# Antibody mutations against a FeoA-like protein

The target is the ferrous iron transporter FeoA-like domain-containing protein from Fusobacteriota.

Target sequence: MACPITFAESNKTLKIVKILGGDRAKSKLLDRGLRVGEYLSMSKGSCRGNIILKTKTSKYAVGFGLASKIIVDEV

Starting antibody Fv, numbered sequentially along each chain: VH: QVQLVQSGAEMKKPGASVKVSCKASGYTSSLNAIHWVRQAPGQGLEWMGWIYIGYDIINYAQKFQDWVTMTRDTSINTAYMELRLRSDDTAVYYCARQNMGKPYSGFEDWGQGTLVTVSS VL: DIQMTQSPSFLSASVGDRVTITCRASQGISKQLAWYQQKPGKAPKLLIYAASTLERGVPSRFGGSGSGTEFTLTISSLQPEDFATYYCQQNYRFPLTFGPGTKVEIK

Computed backbone of the complex, before any changes:
Amino acid sequence: MACPITFAESNKTLKIVKILGGDRAKSKLLDRGLRVGEYLSMSKGSCRGNIILKTKTSKYAVGFGLASKIIVDEV
Amino acid sequence: QVQLVQSGAEMKKPGASVKVSCKASGYTSSLNAIHWVRQAPGQGLEWMGWIYIGYDIINYAQKFQDWVTMTRDTSINTAYMELRLRSDDTAVYYCARQNMGKPYSGFEDWGQGTLVTVSS
Amino acid sequence: DIQMTQSPSFLSASVGDRVTITCRASQGISKQLAWYQQKPGKAPKLLIYAASTLERGVPSRFGGSGSGTEFTLTISSLQPEDFATYYCQQNYRFPLTFGPGTKVEIK
């Protein structure tokens, strides 16, 4: 069931199925290799406002607002 | 201030459908979600599903997957929950707003509730 | 699914008492826990989100704490208007789930 990554299970393999918002938000994510079809995992720390996205090659801190625009499916 | 005003009470028979409306005012962002929560008489709160306003991303609780449809009409800032009714669906149905841009937010605003009575 | 439990189910207390309500999650939910107050015939009202953050307009006698699987709501000095049922809710993962509620009565 596709949902915002902020509601997905932590430390599970997820697939990006849609990115919401305008072209600027999509471009910023694309620069980090975060596009539809990419696989990643997510974790939430005690620190408010950010989640950590882990790809095969990198980790990124992404704010909750931007993260809420990344729609994922559990693999 | 965000306000959620729901449609009035309904009395229905099993097998009929009900469509509850939730008109919102005060929204300024597409990062808002409308959740639907029901409460049977004398019982607790049960999450039914949600709609992410502006994007039409929808998730239903598995229990309701085949029985509920959630929609919206952005031209009048109104969300809808339509439920195909069974005899045990008597409850107060609430809509509630979550600010998706606010980390770890709860349901900040609630409609007044809509009583749906199912009588055989 | 993440199951939420609350203890006690019911309590009766005097005005001025300190009241503590416990909420447990069946698995870790970090701090993604909200508390709601519901008075008879009324919609729930958000008191606390992110486990410990007071919603705007909520009296300072309400406090929340916890992380992971164990959470508490505390009312430091119970007032007559605090007669209500209190629900916890995880918003960590779908499906979102509520605790069964704790009914607080004033003696």

All structures and binding effects here are computed, not measured, and may be mistaken.

## The VL loops and CDR-H1

Problem 1. Would mutating VL arginine 93 to lysine make the antibody bind less well than the parent sequence, meaning the best design so far?

Solution. No, it is predicted to bind about as well, so the parent stays. In CDR-L3, Arg93 lies against target Glu9 and forms a salt bridge. Lysine loses the packing but keeps the bridge, suggesting that either positive side chain serves.

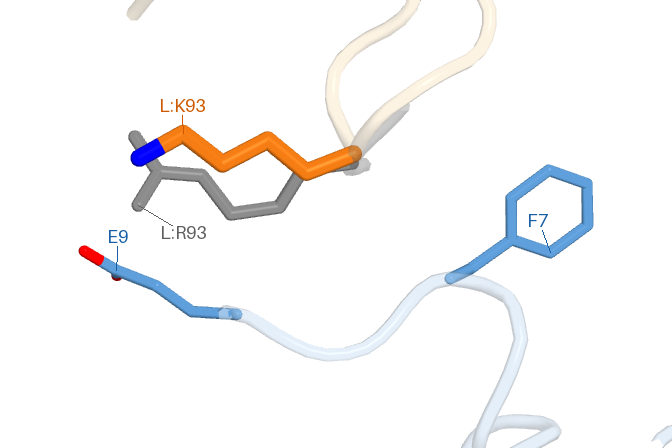
VL arginine 93 to lysine beside target Phe7 and Glu9, with the old side chain gray, the new one orange and target residues blue. Here and below, any dashes link polar atoms that lie close in one sampled model; the text goes by what most predictions agree on, which may be fewer bonds.

Problem 2. With VH serine 30 to threonine and VL serine 30 to aspartate, would binding be weaker or stronger?

Solution. Probably neither; the predictions are roughly equal, and neither mutation is kept. VH position 30, in CDR-H1, makes no lasting contact either way. In CDR-L1, serine grazes target Gly45, while aspartate grazes Gly45 and Lys44 without forming a salt bridge.

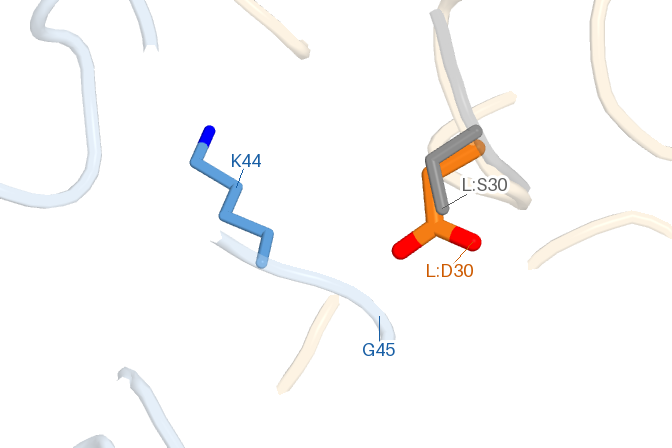
VL serine 30 to aspartate, with target Lys44 and Gly45.

Problem 3. Does VL phenylalanine 94 to leucine reduce affinity?

Solution. No, it greatly raises predicted affinity and enters the parent sequence. Phe94, in CDR-L3, packs against target Cys3 and Phe7. Leucine gives up Cys3 in this model, stays against Phe7 and gains a backbone-to-backbone hydrogen bond with it. The smaller hydrophobic side chain may let the main chains approach more closely.

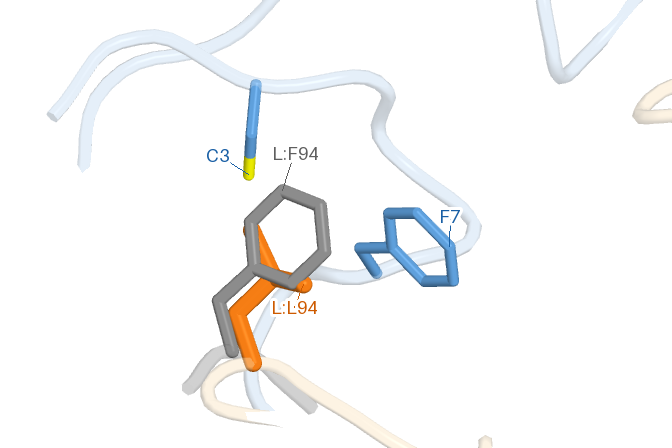
VL phenylalanine 94 to leucine, with target Cys3 and Phe7.

Problem 4. After VL asparagine 91 to alanine, does binding go down?

Solution. No, predicted binding goes up instead, and Ala91 is carried forward. Both residues only brush target Phe7, so the contacts do not explain the gain. Alanine might suit the shape of CDR-L3 better.

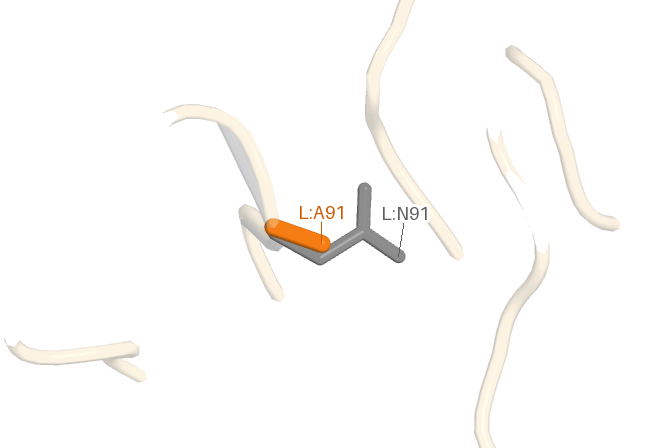
The site of VL asparagine 91 to alanine.

## Across the VH loops

Problem 5. Is VH tyrosine 104 to threonine enhancing, neutral or detrimental?

Solution. Strongly detrimental in the prediction, so Tyr104 stays. This CDR-H3 tyrosine rests against target Phe64 and hydrogen-bonds to the Gly45 backbone. Threonine makes no stable contact, probably because it is too short. VH Pro103 also loses target Gly49, and VH Ile57 loses Leu20.

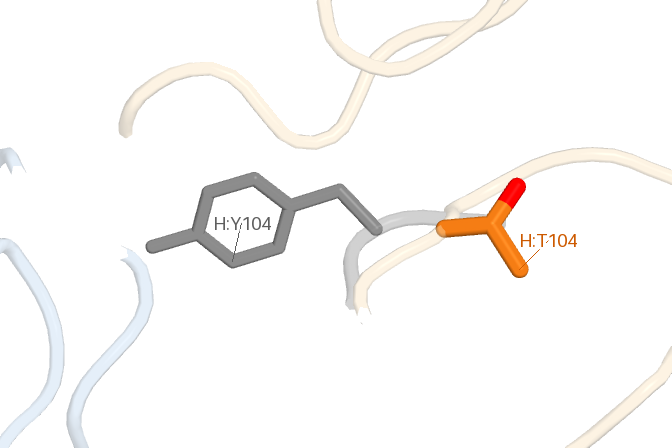
VH tyrosine 104 to threonine, with the old binder overlaid on the new pose.

Problem 6. Would combining VH isoleucine 53 to leucine with VH isoleucine 57 to phenylalanine give poorer binding than the parent sequence?

Solution. No, the pair is expected to bind better, and both are kept. Within CDR-H2, position 53 has no lasting target contact either way. Ile57 meets target Leu20 and Ile71; the broader phenylalanine also covers Cys3 and Pro4. Meanwhile VH Leu31 gains target Gly65, VH Tyr52 loses Pro4, and VL Leu94 loses a Cys3 contact it had regained. Wider hydrophobic coverage is a plausible cause, though neither mutation is tested alone.

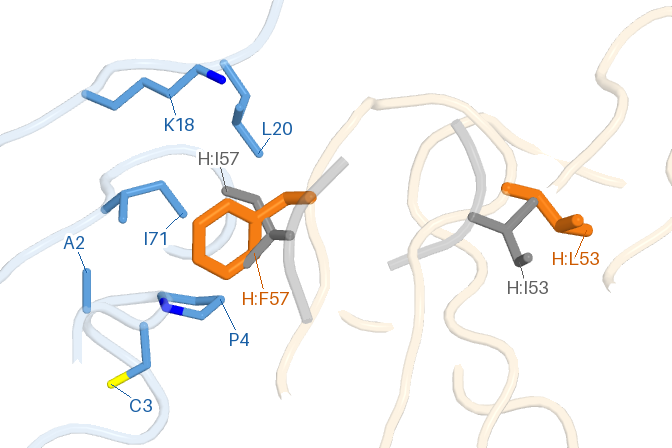
VH isoleucine 57 to phenylalanine and isoleucine 53 to leucine, with target Cys3, Pro4, Leu20 and Ile71.

Problem 7. Would VH leucine 31 to valine plus VH aspartate 56 to leucine bind more weakly or more strongly?

Solution. More weakly, the model suggests, so both are dropped. Leu31, in CDR-H1, spans target Gly65 and Lys69, whereas the shorter valine reaches only Lys69. In CDR-H2, position 56 skims target Lys18 either way, but leucine removes a complementary charge. Either mutation could be responsible.

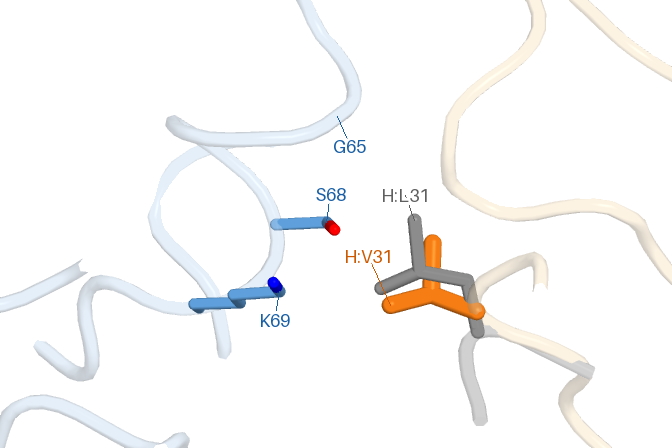
VH leucine 31 to valine, with target Gly65, Ser68 and Lys69.

Problem 8. Do VH proline 103 to tyrosine and VL glutamine 32 to alanine reduce affinity?

Solution. No, predicted affinity is about unchanged, and the parent stays. Tyrosine takes over proline's CDR-H3 packing against target Gly49 and Phe64. Alanine, in CDR-L1, loses glutamine's slight contact with target Lys44. VH Trp50 also slips off Phe7 and VH Phe57 off Pro4, without evident net cost.

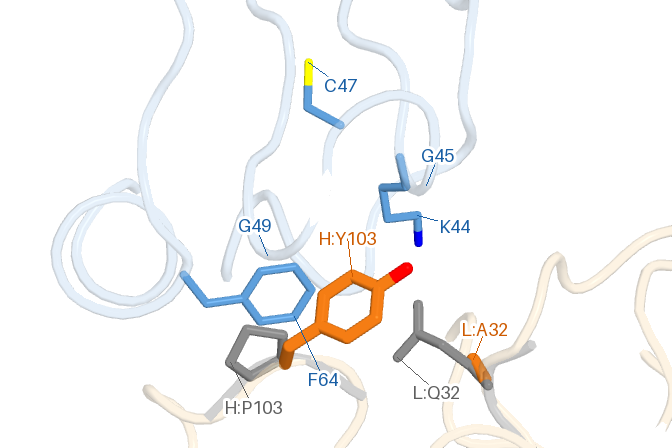
VH proline 103 to tyrosine and VL glutamine 32 to alanine, with target Lys44, Gly49 and Phe64.

Problem 9. Does binding fall after VH lysine 102 to threonine?

Solution. No, computed binding stays level, and the mutation is not kept. Both side chains merely graze target Phe64, so this CDR-H3 position seems not to need its charge.

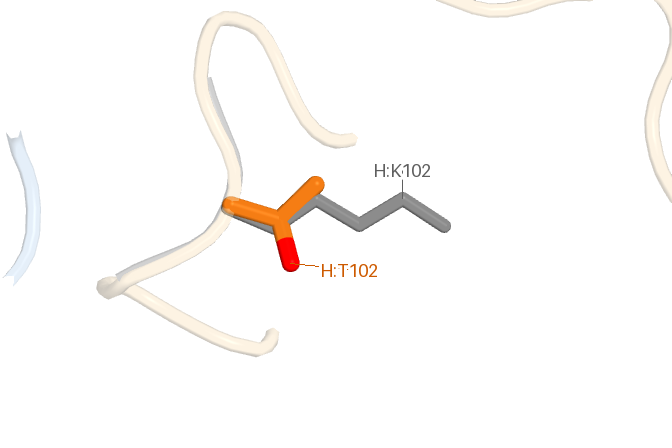
The site of VH lysine 102 to threonine.

## CDR-H2 and the CDR3 loops

Problem 10. How would you classify VH phenylalanine 57 to glycine with VL leucine 96 to isoleucine: enhancing, neutral or detrimental?

Solution. Detrimental to predicted affinity, so neither is adopted. Isoleucine preserves leucine's CDR-L3 contact with target Phe7. Glycine abandons Cys3, Pro4 and Ile71 and scarcely reaches Leu20. In VH, Trp50 loses Phe7, Met100 loses Pro4, and Tyr52 loses its bond to the Ser68 side chain. The missing ring is the likelier cause, though it is not isolated.

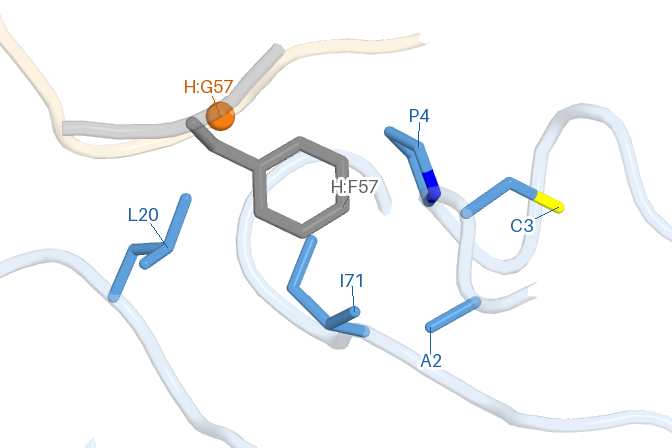
VH phenylalanine 57 to glycine, with target Cys3, Pro4, Leu20 and Ile71.

Problem 11. Would the VH tyrosine 52 to isoleucine variant bind less well than the parent sequence?

Solution. Yes, less well by prediction, so Tyr52 remains. This CDR-H2 tyrosine packs against target Leu20 and hydrogen-bonds to the backbone and side chain of Ser68. Isoleucine, shorter and lacking a hydroxyl, only brushes Pro4 and Leu20. VH Met100 trades Phe7 for packing and a backbone hydrogen bond with Ser68, which apparently fails to compensate.

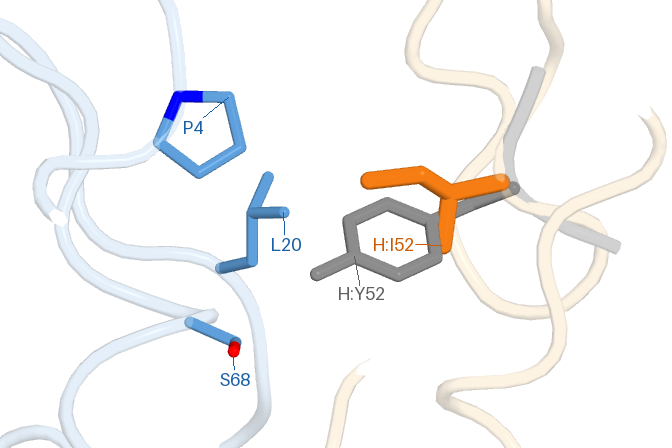
VH tyrosine 52 to isoleucine, with target Pro4, Leu20 and Ser68.

Problem 12. Would VH asparagine 59 to valine with VL tyrosine 92 to glutamine weaken or strengthen binding?

Solution. Most likely weaken it, according to the model; both are discarded. Asn59, in CDR-H2, packs against target Met1 and hydrogen-bonds to the Ala2 backbone, while nonpolar valine only grazes them. In CDR-L3, glutamine still hydrogen-bonds to target Lys44 but loses tyrosine's packing there and its bond to Ser10. VH Phe57 also leaves Cys3 and Pro4, so the cause is ambiguous.

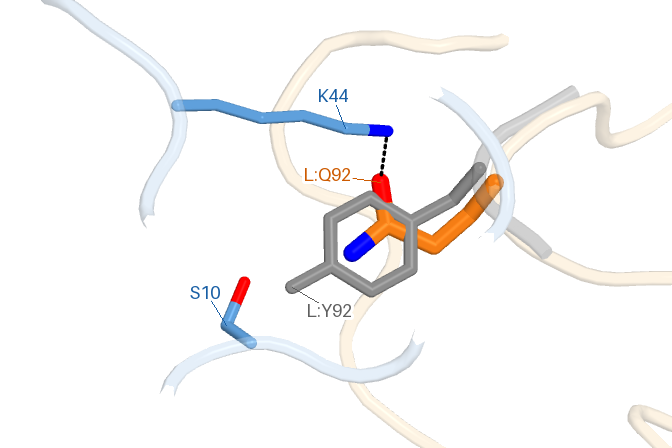
VL tyrosine 92 to glutamine, with target Ser10 and Lys44.

Problem 13. Do VH phenylalanine 57 to valine and VH methionine 100 to leucine reduce affinity?

Solution. Yes, they reduce predicted affinity and are left out. Valine holds target Leu20 and Ile71 but misses Cys3 and Pro4. In CDR-H3, leucine keeps methionine's contact with Phe7 but also loses Pro4. Although VH Tyr52 picks up Pro4, thinner coverage of the target's N-terminal stretch may explain the decline.

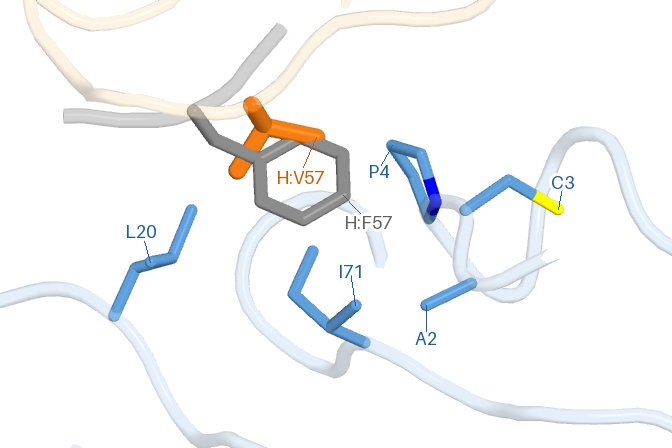
VH phenylalanine 57 to valine, with target Cys3, Pro4, Leu20 and Ile71.

Problem 14. After VH proline 103 to aspartate and VL tyrosine 92 to aspartate, does binding drop?

Solution. No, modelled binding stays about level, so the parent stands. Asp103 keeps proline's packing, adding a salt bridge to target Arg48 and a hydrogen bond to the Gly49 backbone. Asp92 retains its backbone bond to target Lys44 and forms a salt bridge there, but loses the packing and the Ser10 bond. VH Tyr52 loses its bond to the Ser68 side chain. The charge pairs may offset these losses.

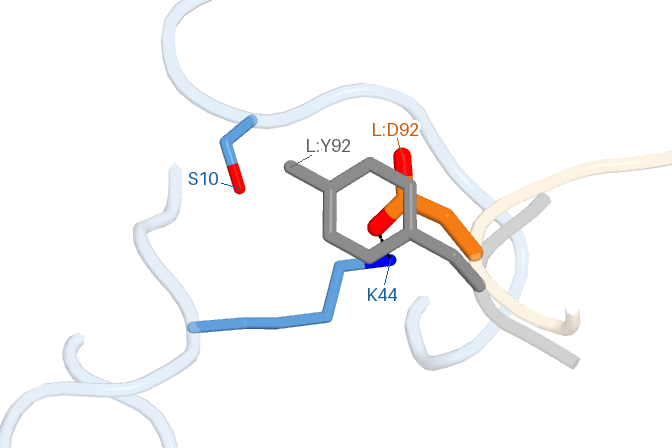
VL tyrosine 92 to aspartate, with target Ser10 and Lys44.

Problem 15. Is VH tyrosine 55 to leucine with VH asparagine 59 to aspartate enhancing, neutral or detrimental?

Solution. Detrimental, as predicted by the model, and neither is kept. Tyr55, in CDR-H2, covers target Leu20 and Gly21; leucine meets Leu20 and Lys69 instead. Asp59 only grazes Met1 and loses the Ala2 bond, perhaps because it lacks asparagine's hydrogen-bond donor. VH Phe57 leaves Leu20, and a new salt bridge from VH Asp56 to target Lys18 does not rescue the pair.

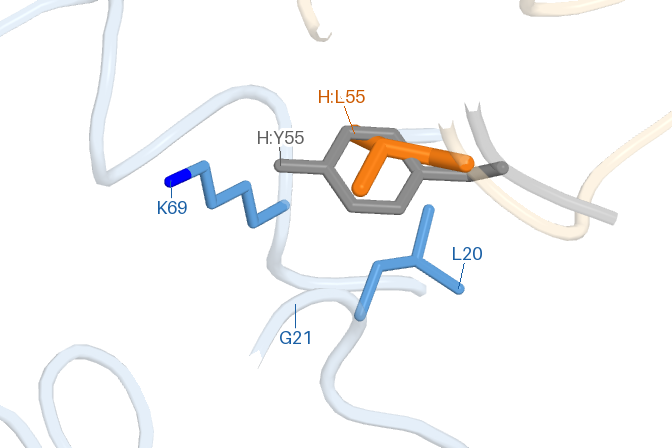
VH tyrosine 55 to leucine, with target Leu20, Gly21 and Lys69.

## What the target favors

The best design comes from trial 6 and carries VH Leu53 and Phe57 with VL Ala91 and Leu94. Its interface is modelled confidently, and it is predicted to bind far better than the start.

Final sequence: VH: QVQLVQSGAEMKKPGASVKVSCKASGYTSSLNAIHWVRQAPGQGLEWMGWIYLGYDFINYAQKFQDWVTMTRDTSINTAYMELRLRSDDTAVYYCARQNMGKPYSGFEDWGQGTLVTVSS VL: DIQMTQSPSFLSASVGDRVTITCRASQGISKQLAWYQQKPGKAPKLLIYAASTLERGVPSRFGGSGSGTEFTLTISSLQPEDFATYYCQQAYRLPLTFGPGTKVEIK

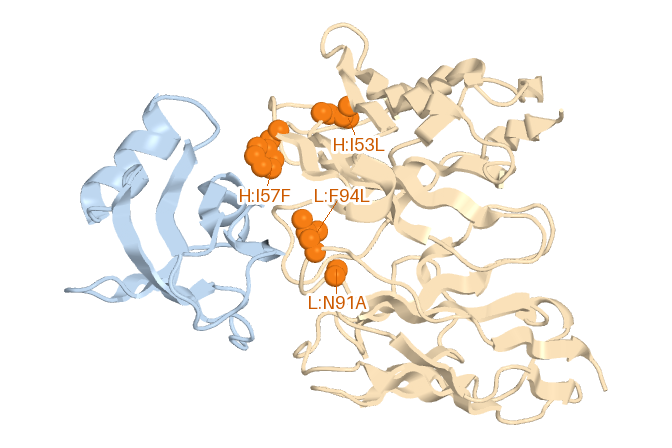
The final complex, with the target pale blue, the binder pale orange and side chains that differ from the start as orange spheres.

The predictions favor hydrophobic coverage of target Pro4 and Phe7, shared among VH Trp50 and Met100 and VL Leu94 and Leu96. At VL 94 they strongly prefer leucine to phenylalanine, and at VL 91, alanine to asparagine. Single mutations also support tyrosines that both pack and hydrogen-bond: VH Tyr104 at target Phe64 and Gly45, and VH Tyr52 at Leu20 and Ser68.

Paired mutations suggest, less firmly, a large aromatic at VH 57 spanning target Cys3, Pro4, Leu20 and Ile71, along with VH Leu31, Tyr55 and Asn59. There is more latitude at VH 102 and 103, and either arginine or lysine at VL 93 pairs with target Glu9.

The predictions argue against shortening VH Tyr52, Phe57 or Tyr104, and against relying on extra salt bridges, which bring no net gain in the combinations tried.